# Design review: a nanobody against a Knr4/Smi1-like protein

The target is a Knr4/Smi1-like domain-containing protein from Methanomicrobiaceae.

Target sequence: MLAMKKIHWENTEKKRDDFDELIPCIEKAFLLTFPEDFKTCAIENGGGSPSPCRFNVENKKEKKFTKLLSLNPRSKDFFWRHYVAAGWHPLGYRGDPYPIAQDAEGNYICLDYEGCYPPKIVYVTAKWATTGWKTIISDSFSAFLKMLY

Starting nanobody, numbered sequentially along the chain: QVQLVESGGGSVQAGGSLRLSCAASGKTSSINEMGWFRQAPGKEREGVAALLRSYGLTYYADSVKGRFTVSLDNAKNTVYLQMNSLKPEDTALYYCAALELTRKNDYGHSSTDYWGQGTQVTVSA

Co-folded model of the target and the binder:
């Protein structure tokens, strides 16, 4: 199965030498624990684009994973910048998911902490607060990556 | 538990400047980020600018980038929005918002948002 899921990452950001110390600080600042499978991948491949990149939402609609968001606060693709754009709700607490990747349409693959830990992987339109709903893709980031074709 | 009071709105001609202030009071220690939203008549509320307190990071909507600057005075718990080169399309009711995070469990948090009453900005041609 690992050979079938060999993923090539292009255009990754330079890995920060201090990520081991930085990521716990980010987790403390957001009061979140990132799942280890996502964290390991994001350290190495943040900002990058996977190949293969296709996945299905609701078994009917093909999407293309184009960018893994960054855990580097200096990155233009630091996940918080996308979180503000996609999921920061002015109308109350809704347990908004945290974006960790973007698709070719500008919509998001997110960690969803609303139910339990580890967080589920959900698909969210960029304007879901007004028009869309989150859709569960998989039970973990690793399971999501295995879906890419 | 957190109250936000905006000030500094008003009317200005295109090309002018205004500075909005938002003073936060109450139990502000759990506020993780603060920001500005706006709503023009007949349009949905949109984010204008945000500031993450932990890293002093800023975010700006594309429509205001380069013209608006958000800043925070931690001693006064006050966030500012400096608006320069104003255009008629910047006319809106501007809201201050704050996001409180609290620990839910070992893995995640609960969030609560607070809103001010809004301050009107009107930019005439």
């Amino acid at each position: 199965m690992l050979a079938m899921k060999k993923i090539h990452w292009e255009n990754t950001e330079k890995k920060r030498d201090d990520f081991d110390e930085l990521i716990p600080c980010i987790e403390k600042a957001f009061l979140l624990t990132f799942p280890e499978d996502f964290k390991t991948c994001a350290i190495e491949n943040g900002g990058g684009s996977p190949s293969p990149c296709r996945f299905n939402v609701e078994n009917k609609k093909e999407k293309k994973f184009t960018k893994l968001l960054s855990l580097n606060p200096r990155s233009k693709d630091f996940f918080w910048r996308h979180y503000v754009a996609a999921g920061w709700h002015p109308l109350g607490y809704r347990g908004d998911p945290y974006p960790i990747a973007q698709d070719a349409e500008g919509n998001y693959i997110c960690l969803d902490y609303e139910g339990c830990y580890p967080p589920k992987i959900v698909y969210v339109t960029a304007k879901w607060a007004t028009t869309g709903w989150k859709t569960i893709i998989s039970d973990s980031f690793s399971a999501f990556l295995k879906m890419l074709y | 538990q957190v109250q936000l009071v905006e000030s500094g709105g008003g009317s200005v001609q295109a090309g002018g400047s205004l500075r909005l202030s938002c003073a936060a009071s109450g139990k502000t220690s759990s506020i993780n980020e603060m920001g500005w939203f706006r709503q023009a008549p007949g349009k949905e509320r949109e984010g204008v600018a945000a500031l993450l307190r932990s890293y002093g990071l800023t975010y700006y909507a594309d429509s205001v980038k380069g013209r608006f600057t958000v800043s925070l005075d931690n001693a006064k718990n006050t966030v500012y929005l400096q608006m320069n080169s104003l255009k008629p399309e910047d006319t809106a009711l501007y809201y201050c918002a704050a996001l409180e995070l609290t620990r839910k469990n070992d893995y995640g948090h609960s969030s609560t948002d607070y809103w001010g009453q809004g301050t009107q900005v009107t930019v005439s041609a």

Every structure and binding outcome described here is a computational prediction, not a measurement.

## CDR1 and CDR2 around target Trp80, and the CDR3 loop

Predicted affinity falls with p.Glu33Tyr/p.Tyr107Val, so the starting design remains the template. Binder Glu33, in CDR1, hydrogen-bonds to target Trp80 and lies against both it and Trp88; tyrosine trades these contacts for target Val84. In CDR3, binder Tyr107 pairs backbones with target Thr33 and rests on Tyr117, whereas valine meets only target Gly115. Binder Asp106 and His109 each lose a hydrogen bond too. With both loops disturbed, either replacement could be responsible.

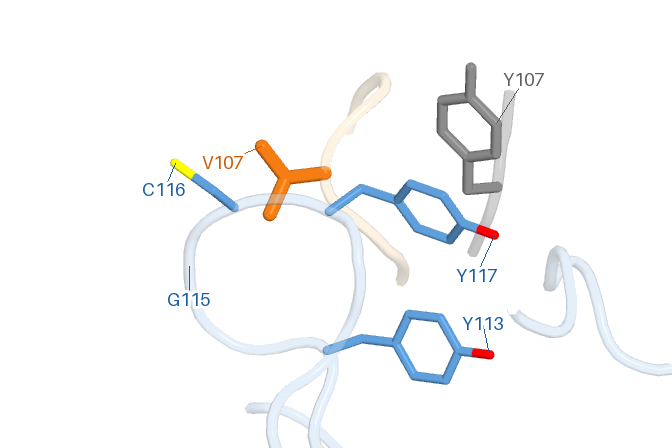
The p.Tyr107Val site near target Gly115 and Tyr117, with the old binder laid onto the new pose, the old side chain gray, the new one orange and target residues blue. Here and below, any dashes link polar atoms that lie close in one sampled model; some don't hold up in repeat predictions, and the text doesn't count them.

The CDR2 mutant p.Leu51Asn/p.Ser54Lys leaves predicted binding unchanged and is not kept. Binder position 51 only grazes target Trp80, whether hydrophobic or polar. The longer lysine fits more closely against target Ala29, apparently too small an addition to matter.

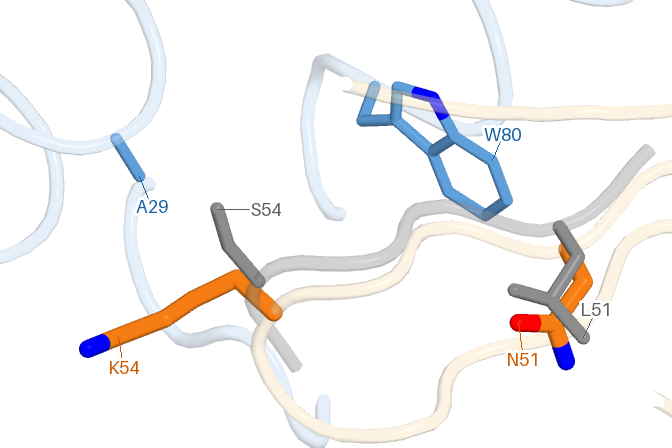
The p.Leu51Asn/p.Ser54Lys replacements with target Ala29 and Trp80.

## The base of CDR3 and the target's Pro90 loop

With p.Asp113Ile, predicted affinity holds steady and the template stays. Binder Asp113 sits against target Pro90 and hydrogen-bonds to the Leu91 backbone. Isoleucine cannot make that bond and only brushes target Trp88, Pro90 and Tyr93, which suggests the aspartate's contacts are dispensable.

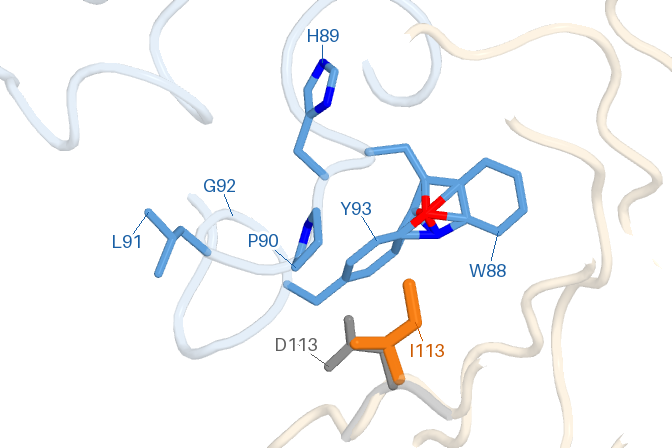
The p.Asp113Ile replacement beside the target loop from Trp88 to Tyr93.

At the same position, p.Asp113Glu brings neither a predicted gain nor a loss, and is set aside. The longer acid keeps target Pro90 and bonds to the backbones of both Leu91 and Gly92, while binder Arg103 gains a bond to target Leu31. These bonds may merely repay the cost of displacing water.

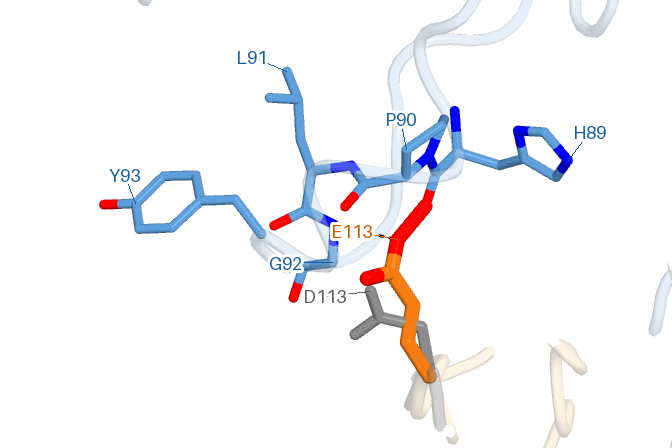
The p.Asp113Glu replacement with target Pro90, Leu91 and Gly92.

## Target Ala29 to Thr33 and the neighbouring tryptophans

Predicted binding is unchanged for p.Leu51Phe/p.Leu101Met, and neither replacement is retained. Even an aromatic ring at binder position 51 stays at the fringe of target Trp80. In CDR3, methionine covers target Phe30 as leucine does, one flexible hydrophobic group standing in for another. Binder framework residue Phe37 adds a contact with target Gly87, without evident benefit.

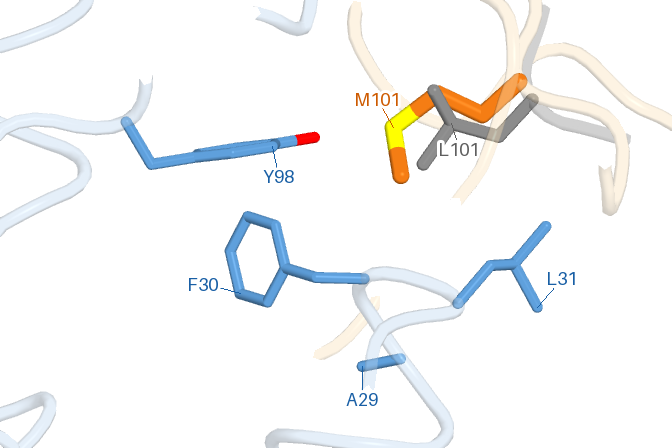
The p.Leu101Met replacement near target Phe30 and Leu31.

The mutant p.Glu33Ile/p.His109Arg is expected to reduce affinity and is dropped. Isoleucine keeps both target tryptophans and adds Tyr83, but cannot hydrogen-bond to Trp80. In CDR3, binder His109 bonds to target Tyr98 and the backbones of Phe30 and Leu31; the longer arginine merely leans on Leu31. Binder Asp106 also loses its bond to target Thr33. Lost polar anchoring is a plausible cause, though the two replacements cannot be separated.

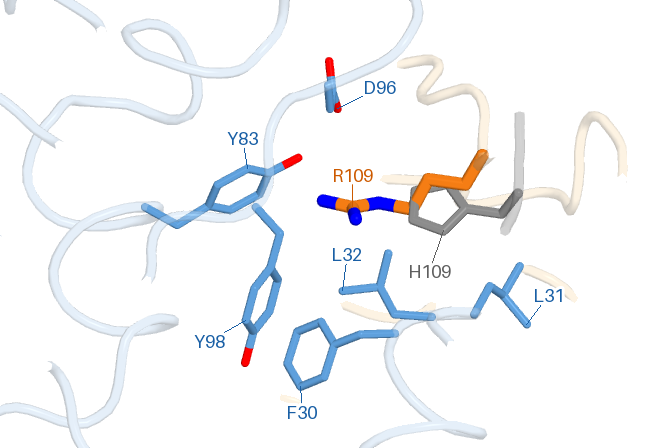
The p.His109Arg replacement among target Phe30, Leu31 and Tyr98.

For p.Asp106Leu/p.Tyr107Phe, predicted affinity is level, so the template stands. Phenylalanine preserves the backbone pairing with target Thr33 and the contact with Tyr117, implying that the binder's hydroxyl is unnecessary here. Leucine gives up the aspartate's backbone bond to target Thr33 and finds no lasting partner, and binder Tyr55 no longer rests on target Ile26. Both losses seem tolerable.

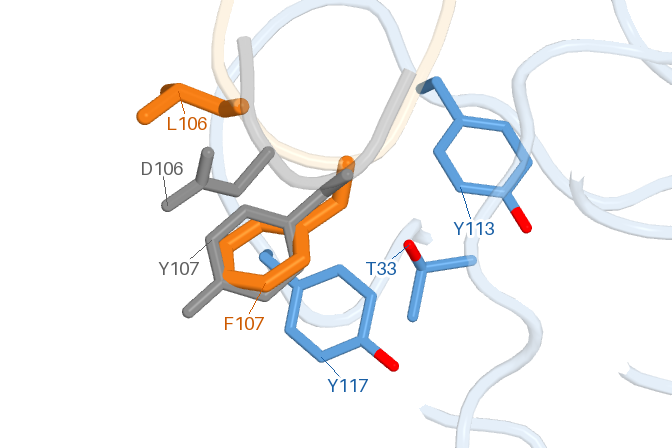
The p.Asp106Leu/p.Tyr107Phe replacements with target Thr33, Tyr113 and Tyr117.

On its own, p.Glu33Lys gives a predicted loss and is not adopted. Lysine still touches target Trp80, but loses the hydrogen bond to it and the contact with Trp88, reaching instead to Leu91, Gly92 and the Tyr93 backbone. The nanobody shifts, and binder His109 loses its bonds to target Leu31 and Tyr98. Lysine cannot accept a hydrogen bond from an indole NH, and the new pose's extra contacts apparently do not compensate.

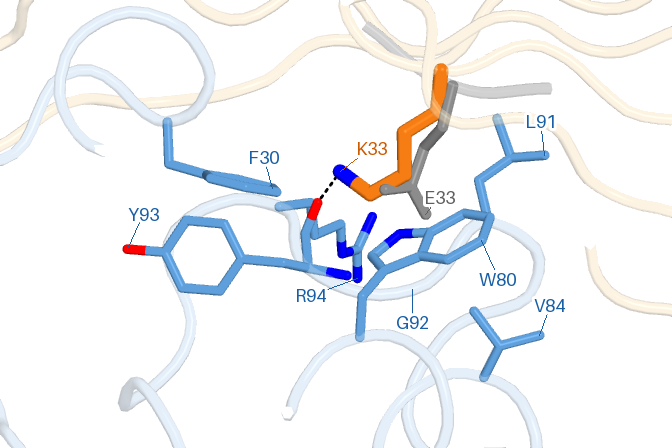
The p.Glu33Lys replacement with target Trp80, Leu91, Gly92 and Tyr93.

Next door in CDR1, p.Asn32Asp leaves predicted binding unchanged and is not carried forward. Both side chains only skim target Ala29. Binder Arg103 gains a hydrogen bond to the target Leu31 backbone as binder His109 loses one, possibly an even exchange.

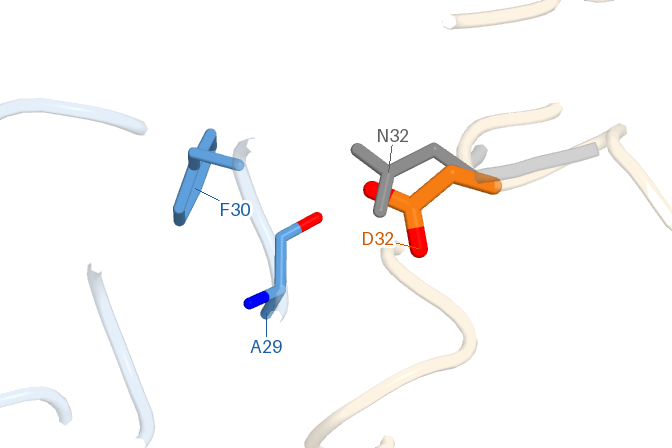
The p.Asn32Asp replacement beside target Ala29 and Phe30.

No change in affinity is expected from p.Leu52Tyr/p.Thr102Ile, and the template is retained. In CDR2, tyrosine spans target Phe30 and Trp80 as leucine does, and adds a bond to the Ala29 backbone. Binder position 102 remains peripheral. Binder Tyr55 gains target Leu22, but binder His109 loses its backbone pairing with target Leu31, so the changes may cancel.

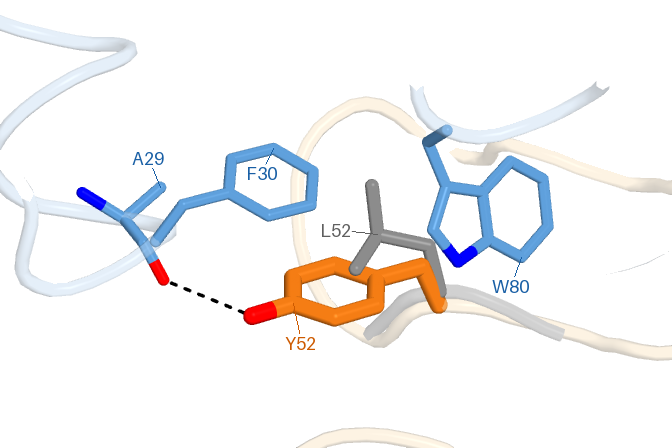
The p.Leu52Tyr replacement with target Ala29, Phe30 and Trp80.

With p.Glu33Thr, predicted affinity rises, and this mutant becomes the template. Threonine keeps the hydrogen bond to target Trp80 and contact with both tryptophans. Binder Asn32 now bonds to the target Ala29 backbone and binder Leu99 reaches target Tyr83, although binder Tyr55 stops resting on target Ile26. A small, neutral hydroxyl probably satisfies the indole without the cost of burying a charge among aromatic rings. Consistent with this, tyrosine, isoleucine and lysine all lack that bond.

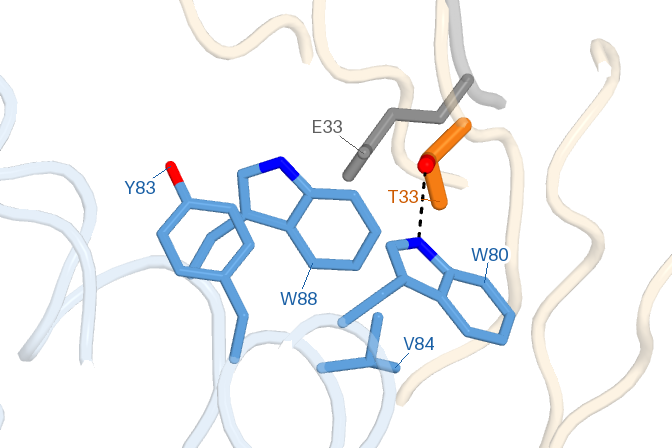
The p.Glu33Thr replacement among target Trp80, Tyr83, Val84 and Trp88.

## CDR2 near target Pro73, with the CDR1 and CDR3 flanks

The pair p.Tyr55Phe/p.His109Ser yields a predicted gain, and both replacements join the template. Binder Tyr55, which by now bonds to the backbones of target Cys25 and Ile26, gives way to a ring that nestles against those residues and Pro73, a largely nonpolar patch. Serine, unlike arginine, preserves the histidine's bonds to target Phe30, Leu31 and Tyr98, and adds one from its backbone to Tyr98. Binder Tyr107 also gains target Tyr113. Either replacement, or both, may supply the benefit.

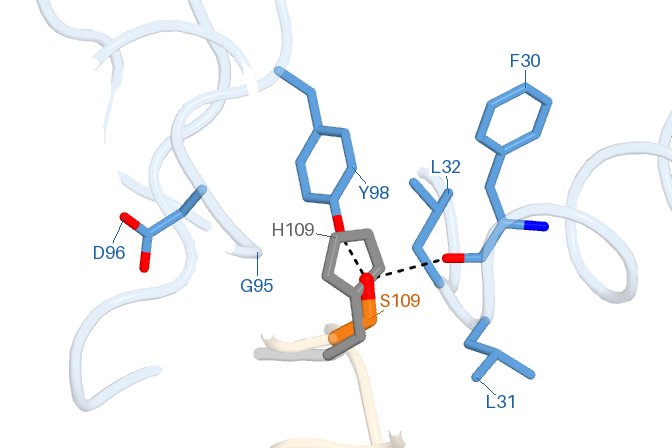
The p.His109Ser replacement with target Phe30, Leu31 and Tyr98.

After p.Leu57Ile/p.Asp106Pro, predicted binding is unchanged, and so is the template. Isoleucine touches target Pro73, Phe78 and Trp80 just as its isomer does. Binder position 106 has scant contact with target Thr33 before or after, which may explain why a rigid proline is tolerated.

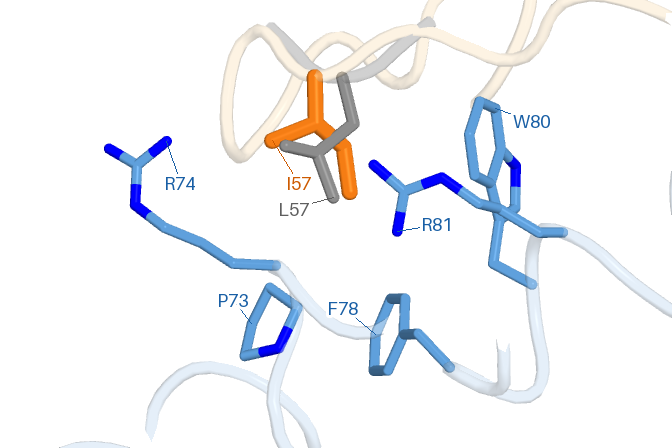
The p.Leu57Ile replacement near target Pro73, Phe78 and Trp80.

For p.Asn32Leu/p.Leu57Phe, predicted affinity falls sharply, and the mutant is discarded. Leucine exchanges the asparagine's bond to target Ala29 for contact with Phe30. Phenylalanine leaves target Phe78 and Trp80 to lie against Pro73 and Arg74. Binder Thr33 and Ala97 both lose target Trp88, and binder Leu99 loses target Tyr83, while new contacts form at target Pro90 and Leu91. Added bulk at either site may pry the binder off the aromatic core.

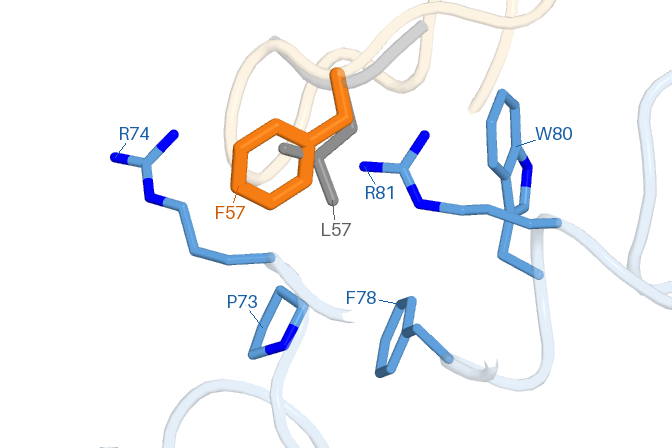
The p.Leu57Phe replacement with target Pro73, Arg74, Phe78 and Trp80.

The mutant p.Leu57Thr/p.Asp113Ile is expected to enhance affinity and becomes the template. Threonine stays against target Trp80 and bonds to the Pro73 backbone, while binder Leu52 takes over the contact with target Phe78. Isoleucine replaces the aspartate's salt bridge to target Arg94, present in the preceding template, with nonpolar contact on Trp88. Binder Ser109 loses its backbone pairing with target Leu31. Although p.Asp113Ile alone is neutral in the starting design, its contacts differ here, so the credit cannot go to threonine alone.

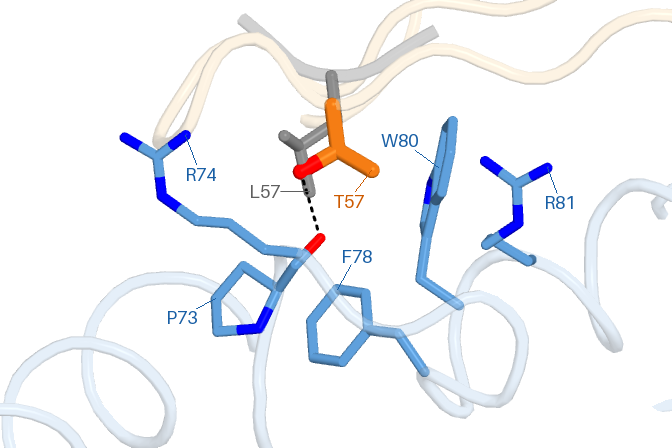
The p.Leu57Thr replacement beside target Pro73, Phe78 and Trp80.

## The whole interface

The best design carries p.Glu33Thr/p.Tyr55Phe/p.Leu57Thr/p.His109Ser/p.Asp113Ile, and its predicted binding is greatly improved over the start, with a confidently modelled interface.

Final sequence: QVQLVESGGGSVQAGGSLRLSCAASGKTSSINTMGWFRQAPGKEREGVAALLRSFGTTYYADSVKGRFTVSLDNAKNTVYLQMNSLKPEDTALYYCAALELTRKNDYGSSSTIYWGQGTQVTVSA

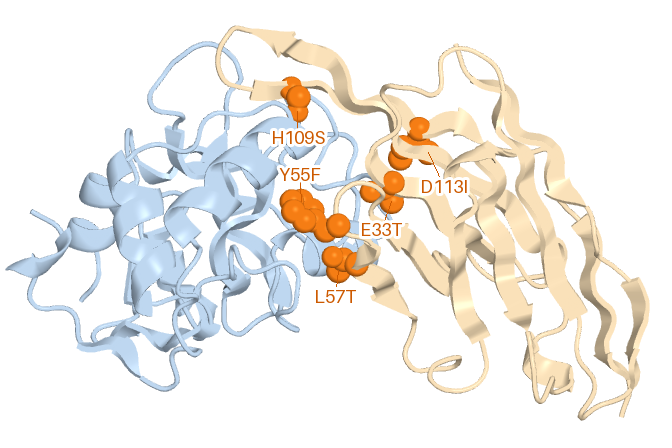
The final complex, with the target pale blue, the binder pale orange and side chains that differ from the start as orange spheres.

The predictions favor a binder that closely covers target Trp80, Trp88 and Phe30 with nonpolar or aromatic side chains, here binder Phe37, Ala50, Leu52, Tyr59, Ala97, Leu99, Leu101 and Ile113. Within that surface, binder position 33 does best with a small, neutral hydrogen-bonding partner for target Trp80; threonine there is the only replacement to give a predicted gain by itself.

On the evidence of paired replacements, the predictions also favor a nonpolar ring at binder position 55, a compact residue at 57 that can bond to the target Pro73 backbone, and a small polar residue at 109 that holds target Tyr98 and the Phe30 backbone. At binder position 107, either tyrosine or phenylalanine maintains the backbone pairing with target Thr33.

They argue against losing the hydrogen bond to target Trp80 and, less certainly, against valine at binder position 107, arginine at 109, and leucine at 32 combined with phenylalanine at 57. Binder positions 51, 54, 102 and 106 tolerate the replacements tried, but offer no predicted gain.